Scientist: The site centres on a phenylalanine, set in a helix between a proline and a tryptophan. It belongs to a reverse transcriptase zinc-binding domain-containing protein from Nicotiana.

The target sequence is: MVGELRKVTWESIMYGNEARPKAVFITWLQQQDRLLTATRLESWGIQVENNCVMCKEVAETRDHLFAECAVGRQVWKKLMQWLQITWVNMSTWNQMQQWIEQNRKGKTVKANLVKMMFTEYVYAIWIERNNRLFAHKDNTCESMAREIAYSCHVRANSTTRLILQKYRFP

The starting minibinder, 85 residues long, is: DEYDAADDAIYEKLLDDIFDDEDDPEEIFEIDDYFIFSRMFVDDNGDYVLRVFVFDEDGNVLVLEYRLTPDGDITLSRTFRPRRR

The two are predicted to dock like this:
Amino acid sequence: MVGELRKVTWESIMYGNEARPKAVFITWLQQQDRLLTATRLESWGIQVENNCVMCKEVAETRDHLFAECAVGRQVWKKLMQWLQITWVNMSTWNQMQQWIEQNRKGKTVKANLVKMMFTEYVYAIWIERNNRLFAHKDNTCESMAREIAYSCHVRANSTTRLILQKYRFP
Amino acid sequence: DEYDAADDAIYEKLLDDIFDDEDDPEEIFEIDDYFIFSRMFVDDNGDYVLRVFVFDEDGNVLVLEYRLTPDGDITLSRTFRPRRR
């Protein structure tokens, strides 16, 4: 039954996800492009500076903020290094989403970690974006990646946590 | 940490409500354009409150308020605020 295999992929990130519930909620909004990005505010007629606060070079869209921005890409690269996953050069949101979908499938500890790590990454990027806009408080890519890795460690179930203990965050 | 535990519980309830009885996620994509803002705080009675604002394109606002009391119960109240004329 071909039709039954066409479920929207972003919905599956919600099930069995050990990330913090607030991070799951933010990721659900991010998948639907419902976060309050500058370009969405402009499309609603609200005048805002639309440059990405993270890199300050291009307009802030969902795709840019989470996949194309150099800041986010550096954070994600550090997370790949942490888990000893071969870095795949992903330059678009489509490429990143396809990678996530491929690597979160199955019931392995690694697939579970990819799902949780992506979710905490989305949350961390969104919180950092808000901090830079409203609190004037910048964190480094190293600090952001370390925070994401810590969150994954404290949230993981016992089986996953045993695996995580053998990885050291550089 | 009591705040982190309350945060987890309230957002978990919110997620349960969002996905309760939804069989077809594609229907979510067919809903009118909206955005959501939420804020977590502790009120004067010591209750943990998550207030969720859902804005539609017409300027109407649906306000959801999740409240965790000291005895561990979570209640939800809803207020619809139509666009001001």

How do they meet?

Colleague: The binder's first helix lies along target P21, K22, F25 and W28, while its strands and loops reach target R34, L36, R40 and W44. Every structure and ranking here is computed, and no affinity is measured.

Scientist: Each mutant is compared with the template, the best design so far. What does D8->L do in the binder's first helix?

Colleague: It ranks far worse. D8 rests against target P21 and forms a salt bridge with R155. Leucine cannot pair with that charge, which may be why no reliable pose emerges.

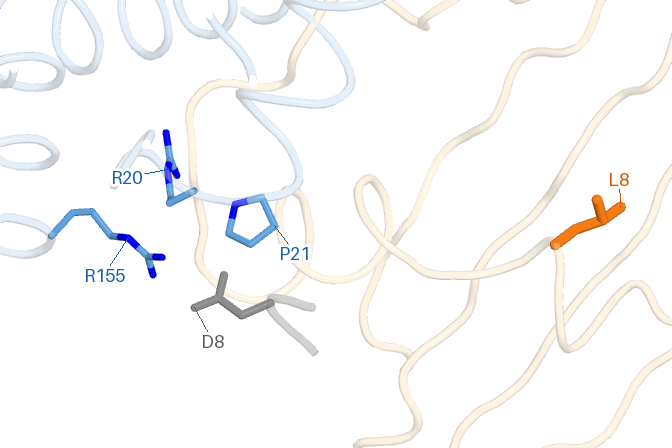
D8->L on the template's pose near target R20, P21 and R155, with the old side chain gray, the new one orange and target residues blue. Here and below, any dashes link polar atoms that lie close in one sampled model; the text counts only contacts that most of the models share.

Scientist: And a larger side chain, D8->W?

Colleague: That also ranks far worse, with no dependable pose. Both replacements remove the carboxylate, so hydrophobic surface seems a poor substitute for the pairing with target R155.

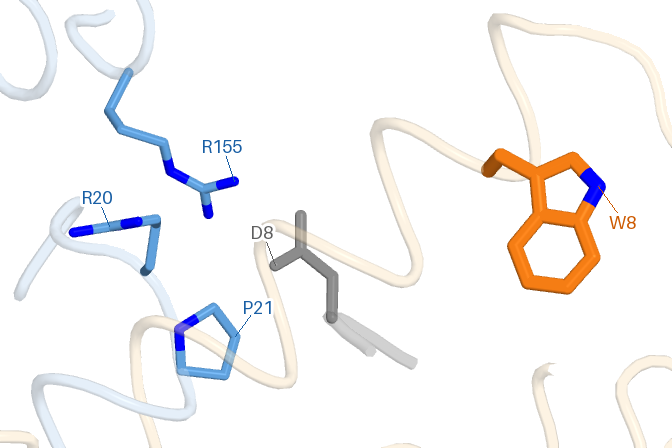
D8->W on the template's pose near target R20, P21 and R155.

Scientist: What about reversing a charge with E12->R?

Colleague: The ranking is about level. Arginine leans on target P21 as glutamate does, and binder F19 picks up target Y15. The sign of the charge appears unimportant here. The template keeps E12.

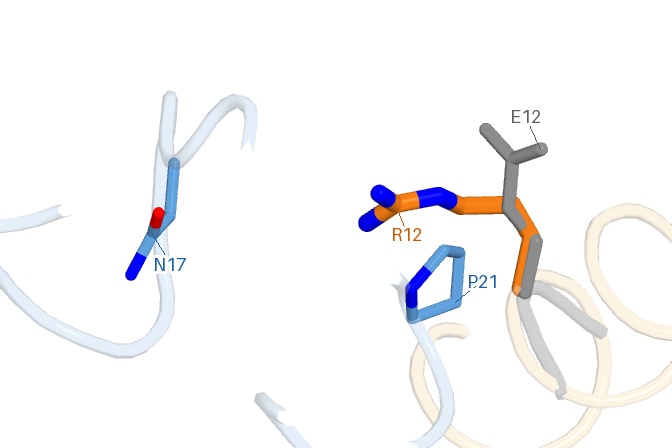
E12->R beside target N17 and P21.

Scientist: Further along that helix, I18->K?

Colleague: This mutant ranks worse. Isoleucine touches target F25 and W28, whereas lysine keeps only W28, though binder F19 again gains target Y15. A branched hydrocarbon probably fits between those rings better than a flexible, charged chain.

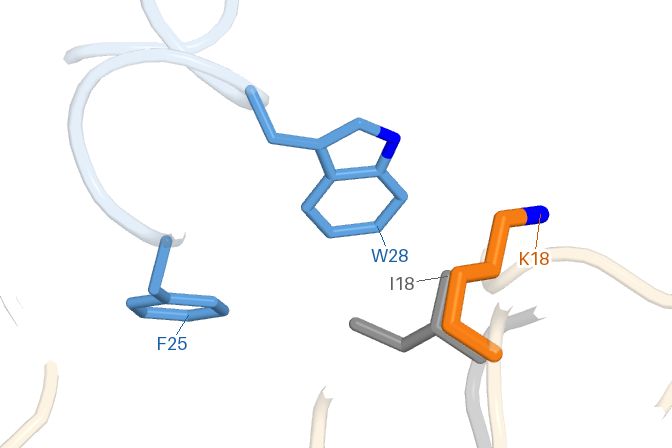
I18->K beside target F25 and W28.

Scientist: How does P25->L fare in the binder's loop?

Colleague: It ranks far worse, and its placement becomes uncertain. The proline only grazes target W10 and E11, so contacts hardly explain this. Its rigid ring may help shape the loop.

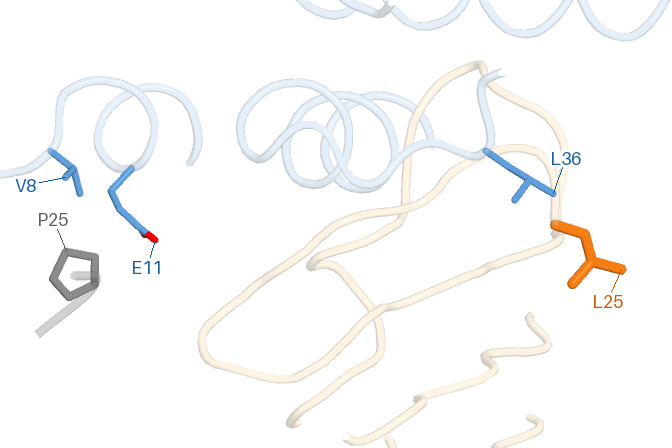
P25->L on the template's pose near target V8, E11 and L36.

Scientist: And F35->L, in the binder's first strand?

Colleague: The mutant ranks better and becomes the template. Leucine keeps phenylalanine's contacts with target L36 and W44, but the pose moves: binder I28 gains target V8, E11 and M14, while binder Y34 leaves target R34. The smaller side chain may let the surfaces settle together more comfortably.

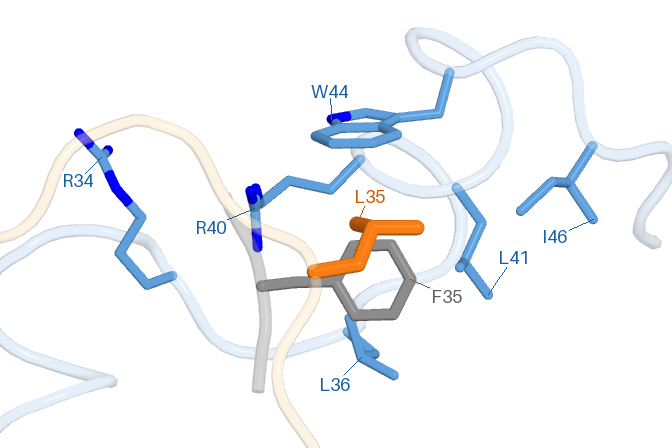
F35->L among target R34, L36, R40, L41 and W44.

Scientist: Back in the helix, what comes of E12->F?

Colleague: It ranks far worse, without a trustworthy pose. Since glutamate and arginine both fit beside target P21, the position probably suits a flexible polar chain better than a rigid hydrophobic ring.

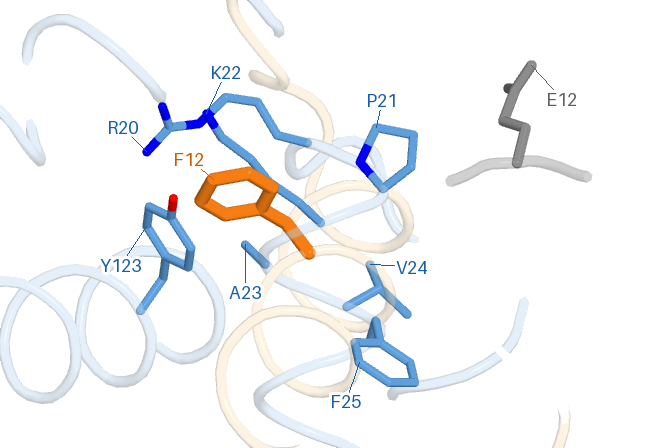
E12->F on the template's pose near target R20, P21, K22 and F25.

Scientist: What about L14->D in the same helix?

Colleague: That ranks far worse, and the binder finds no convincing position. L14 lies against target F25. Aspartate would put a charge against that ring, where shedding its water is likely costly.

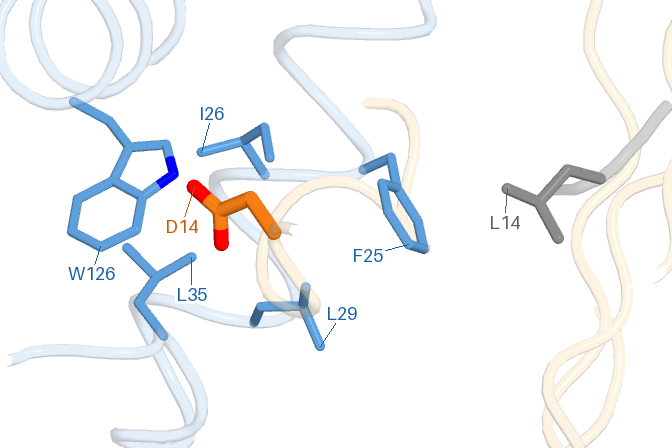
L14->D on the template's pose near target F25, I26 and L29.

Scientist: And the same acid in the loop, I31->D?

Colleague: The ranking barely moves, so the template stays. I31 touches target W28 and R34, with backbone hydrogen bonds to Q32 and R34. Aspartate holds no lasting contact, and binder I28 loses target V8, W10 and E11. In the shifted pose, however, binder F19 and P25 reach target W10 and binder F29's backbone bonds to target R34, perhaps compensating.

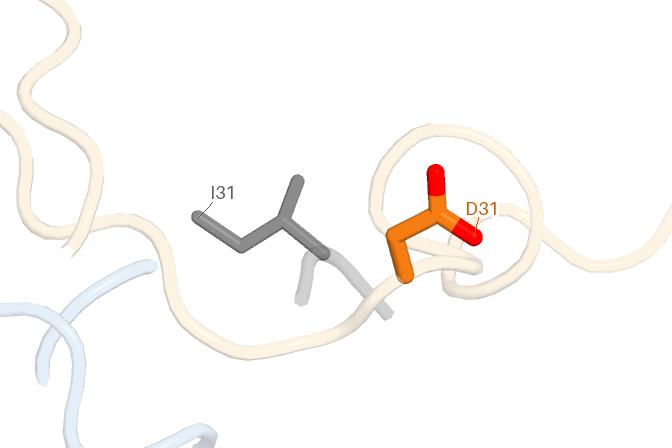
I31->D, with the old binder laid onto the new pose.

Scientist: How does the uncharged L14->N do?

Colleague: It ranks far worse, again lacking a reliable pose. Charge alone therefore seems not to explain the aspartate result. Both replacements take away leucine's hydrophobic contact with target F25.

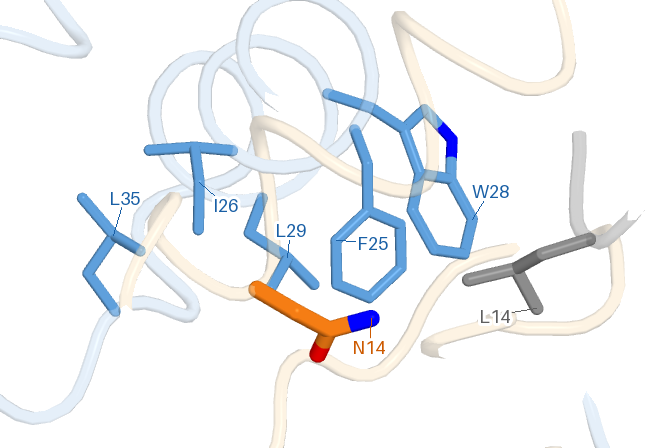
L14->N on the template's pose near target F25, W28 and L29.

Scientist: And I31->E?

Colleague: It ranks about the same and is not kept. Glutamate also makes no persistent contact, and binder I28 loses the same partners. The pose adjusts so that binder F29, Y34 and L35 engage target R34. Neighbours apparently can cover for I31.

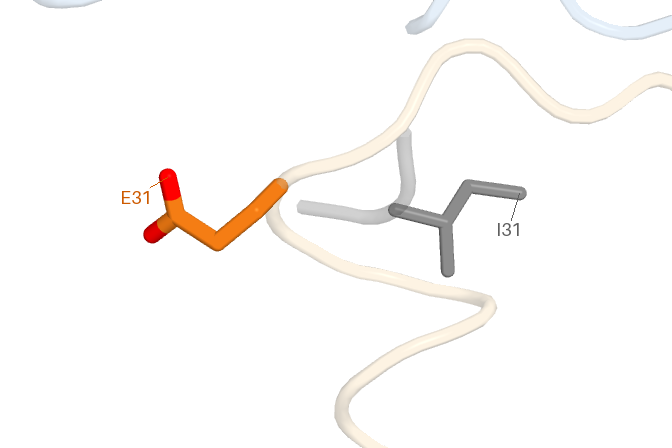
I31->E, with the old binder laid onto the new pose.

Scientist: Just before the first strand, what does D33->P do?

Colleague: This one ranks better, and the template now carries it alongside F35->L. Aspartate's salt bridge with target R40 gives way to proline resting on target R34. As the pose shifts, binder E26 meets target W28 and pairs with R34, binder Y34 settles against target R40, and binder I28 loses its hold on target V8, W10 and E11. Proline may stiffen the loop in a useful shape.

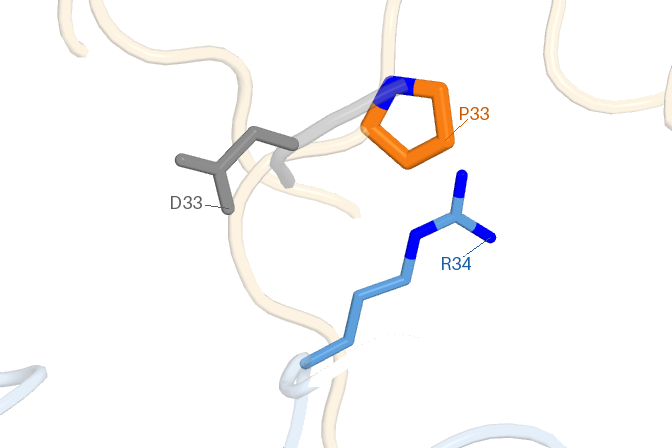
D33->P beside target R34, with the old binder laid onto the new pose.

Scientist: What about a small nonpolar residue, L14->A?

Colleague: It ranks far worse, with no credible pose. Alanine favors helices but is probably too short to cover target F25. Together with aspartate and asparagine, this suggests the position needs both size and hydrophobicity.

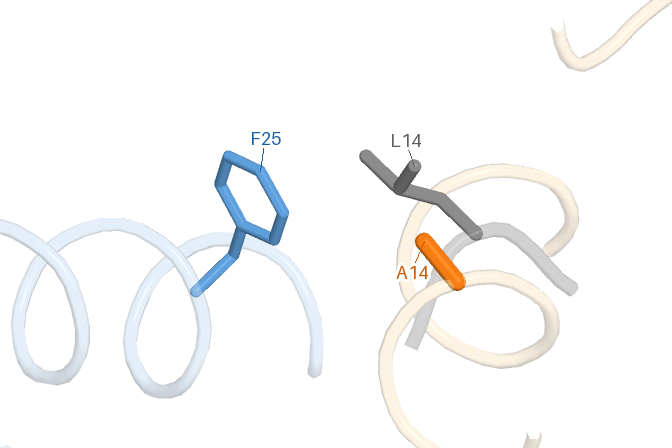
L14->A beside target F25.

Scientist: One helical turn earlier, Y11->W?

Colleague: The mutant ranks worse. Tryptophan retains tyrosine's contacts with target P21, K22 and F25, but binder D7 stops packing against K22. The larger ring may disturb that neighbouring fit.

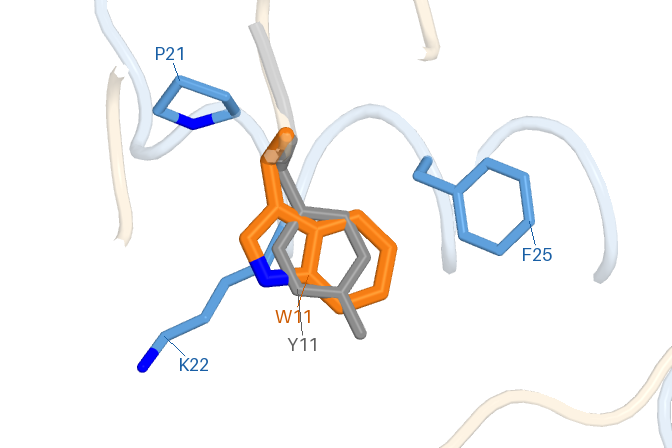
Y11->W beside target P21, K22 and F25.

Scientist: And L15->M, also in the helix?

Colleague: Its rank is essentially unchanged, so leucine stays. Methionine keeps target F25 and trades P21 and V24 for M14 and W28. This hydrophobic patch seems broad enough for either shape.

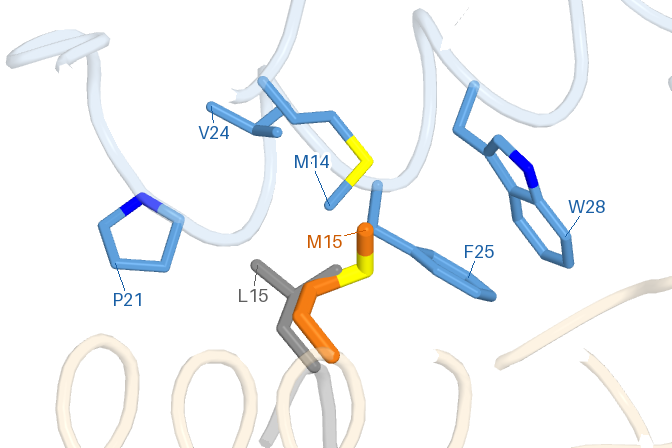
L15->M among target M14, P21, V24, F25 and W28.

Scientist: What happens with F29->V in the loop?

Colleague: It ranks far worse. Phenylalanine lies against target W28, while valine makes no stable contact. Binder E26 also loses target W28 and its salt bridge with R34, so the ring may anchor this stretch of loop.

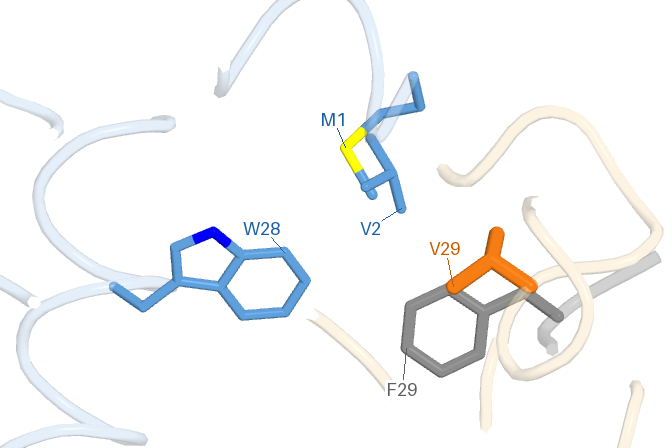
F29->V near target M1, V2 and W28.

Scientist: And removing a hydroxyl with Y11->F?

Colleague: That ranks far worse. The ring still touches target P21, K22 and F25, but the pose shifts and binder D56 loses its backbone hydrogen bond to target W44. Both replacements of Y11 lack its hydroxyl, which may matter, though the local contacts don't show why.

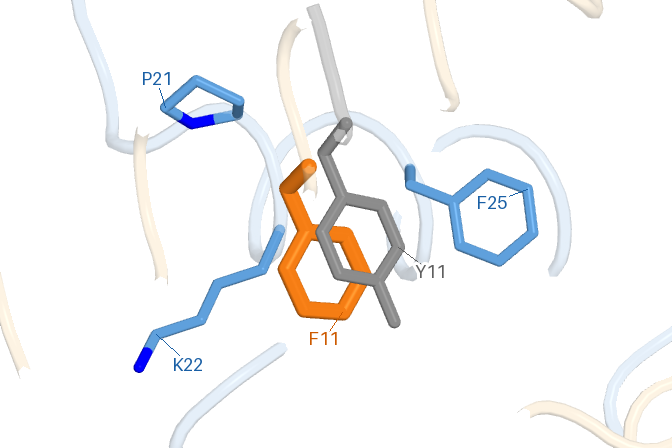
Y11->F beside target P21, K22 and F25.

Scientist: How does I18->W fare?

Colleague: It ranks worse. Tryptophan keeps target F25 but exchanges W28 for L29. In the altered pose, binder E26 and F29 also lose target W28, despite new links from binder F19 to target F25 and binder D32 to target R34. Binder P33 swaps packing on R34 for a backbone hydrogen bond. Both replacements of I18 give up one of its aromatic partners, suggesting a fairly specific fit.

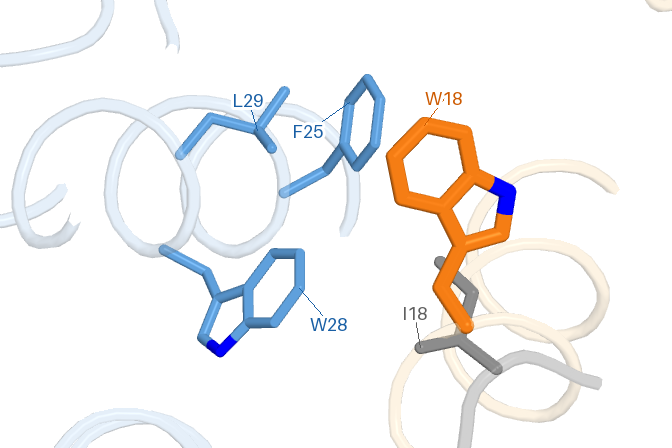
I18->W beside target F25, W28 and L29.

Scientist: Which design comes out best overall?

Colleague: The one combining F35->L and D33->P. It ranks far better than the start, and its interface is predicted with confidence.

Its sequence is: DEYDAADDAIYEKLLDDIFDDEDDPEEIFEIDPYLIFSRMFVDDNGDYVLRVFVFDEDGNVLVLEYRLTPDGDITLSRTFRPRRR

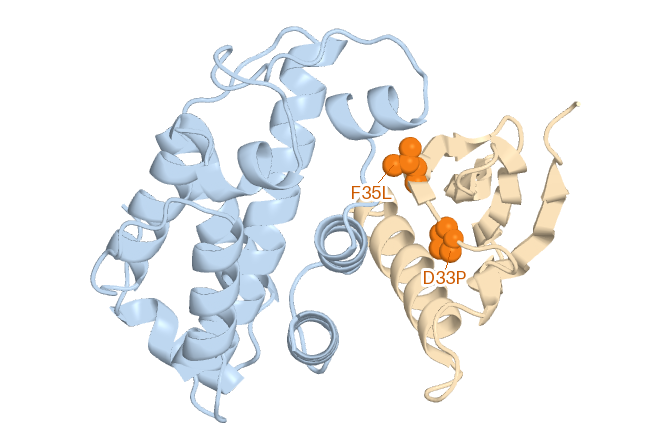
The whole final complex, with the target pale blue, the binder pale orange and the changed side chains as orange spheres.

Scientist: So what does this target want from a binder?

Colleague: The predictions favor a hydrophobic helix face over target F25 and W28: tyrosine at binder position 11, leucine at 14, leucine or methionine at 15, and isoleucine at 18. Beside it, they favor aspartate at binder position 8, paired with target R155, and a flexible charged residue at 12. In the binder's loop and strand, they favor proline at 25, phenylalanine at 29 against target W28, proline at 33 against target R34, and leucine at 35 against target L36 and W44. Binder position 31 tolerates acids, at least before proline enters at 33.

They disfavor hydrophobic replacements at binder position 8, phenylalanine at 12, small or polar residues at 14, other aromatics at 11, lysine or tryptophan at 18, and shrinking the side chain at 29.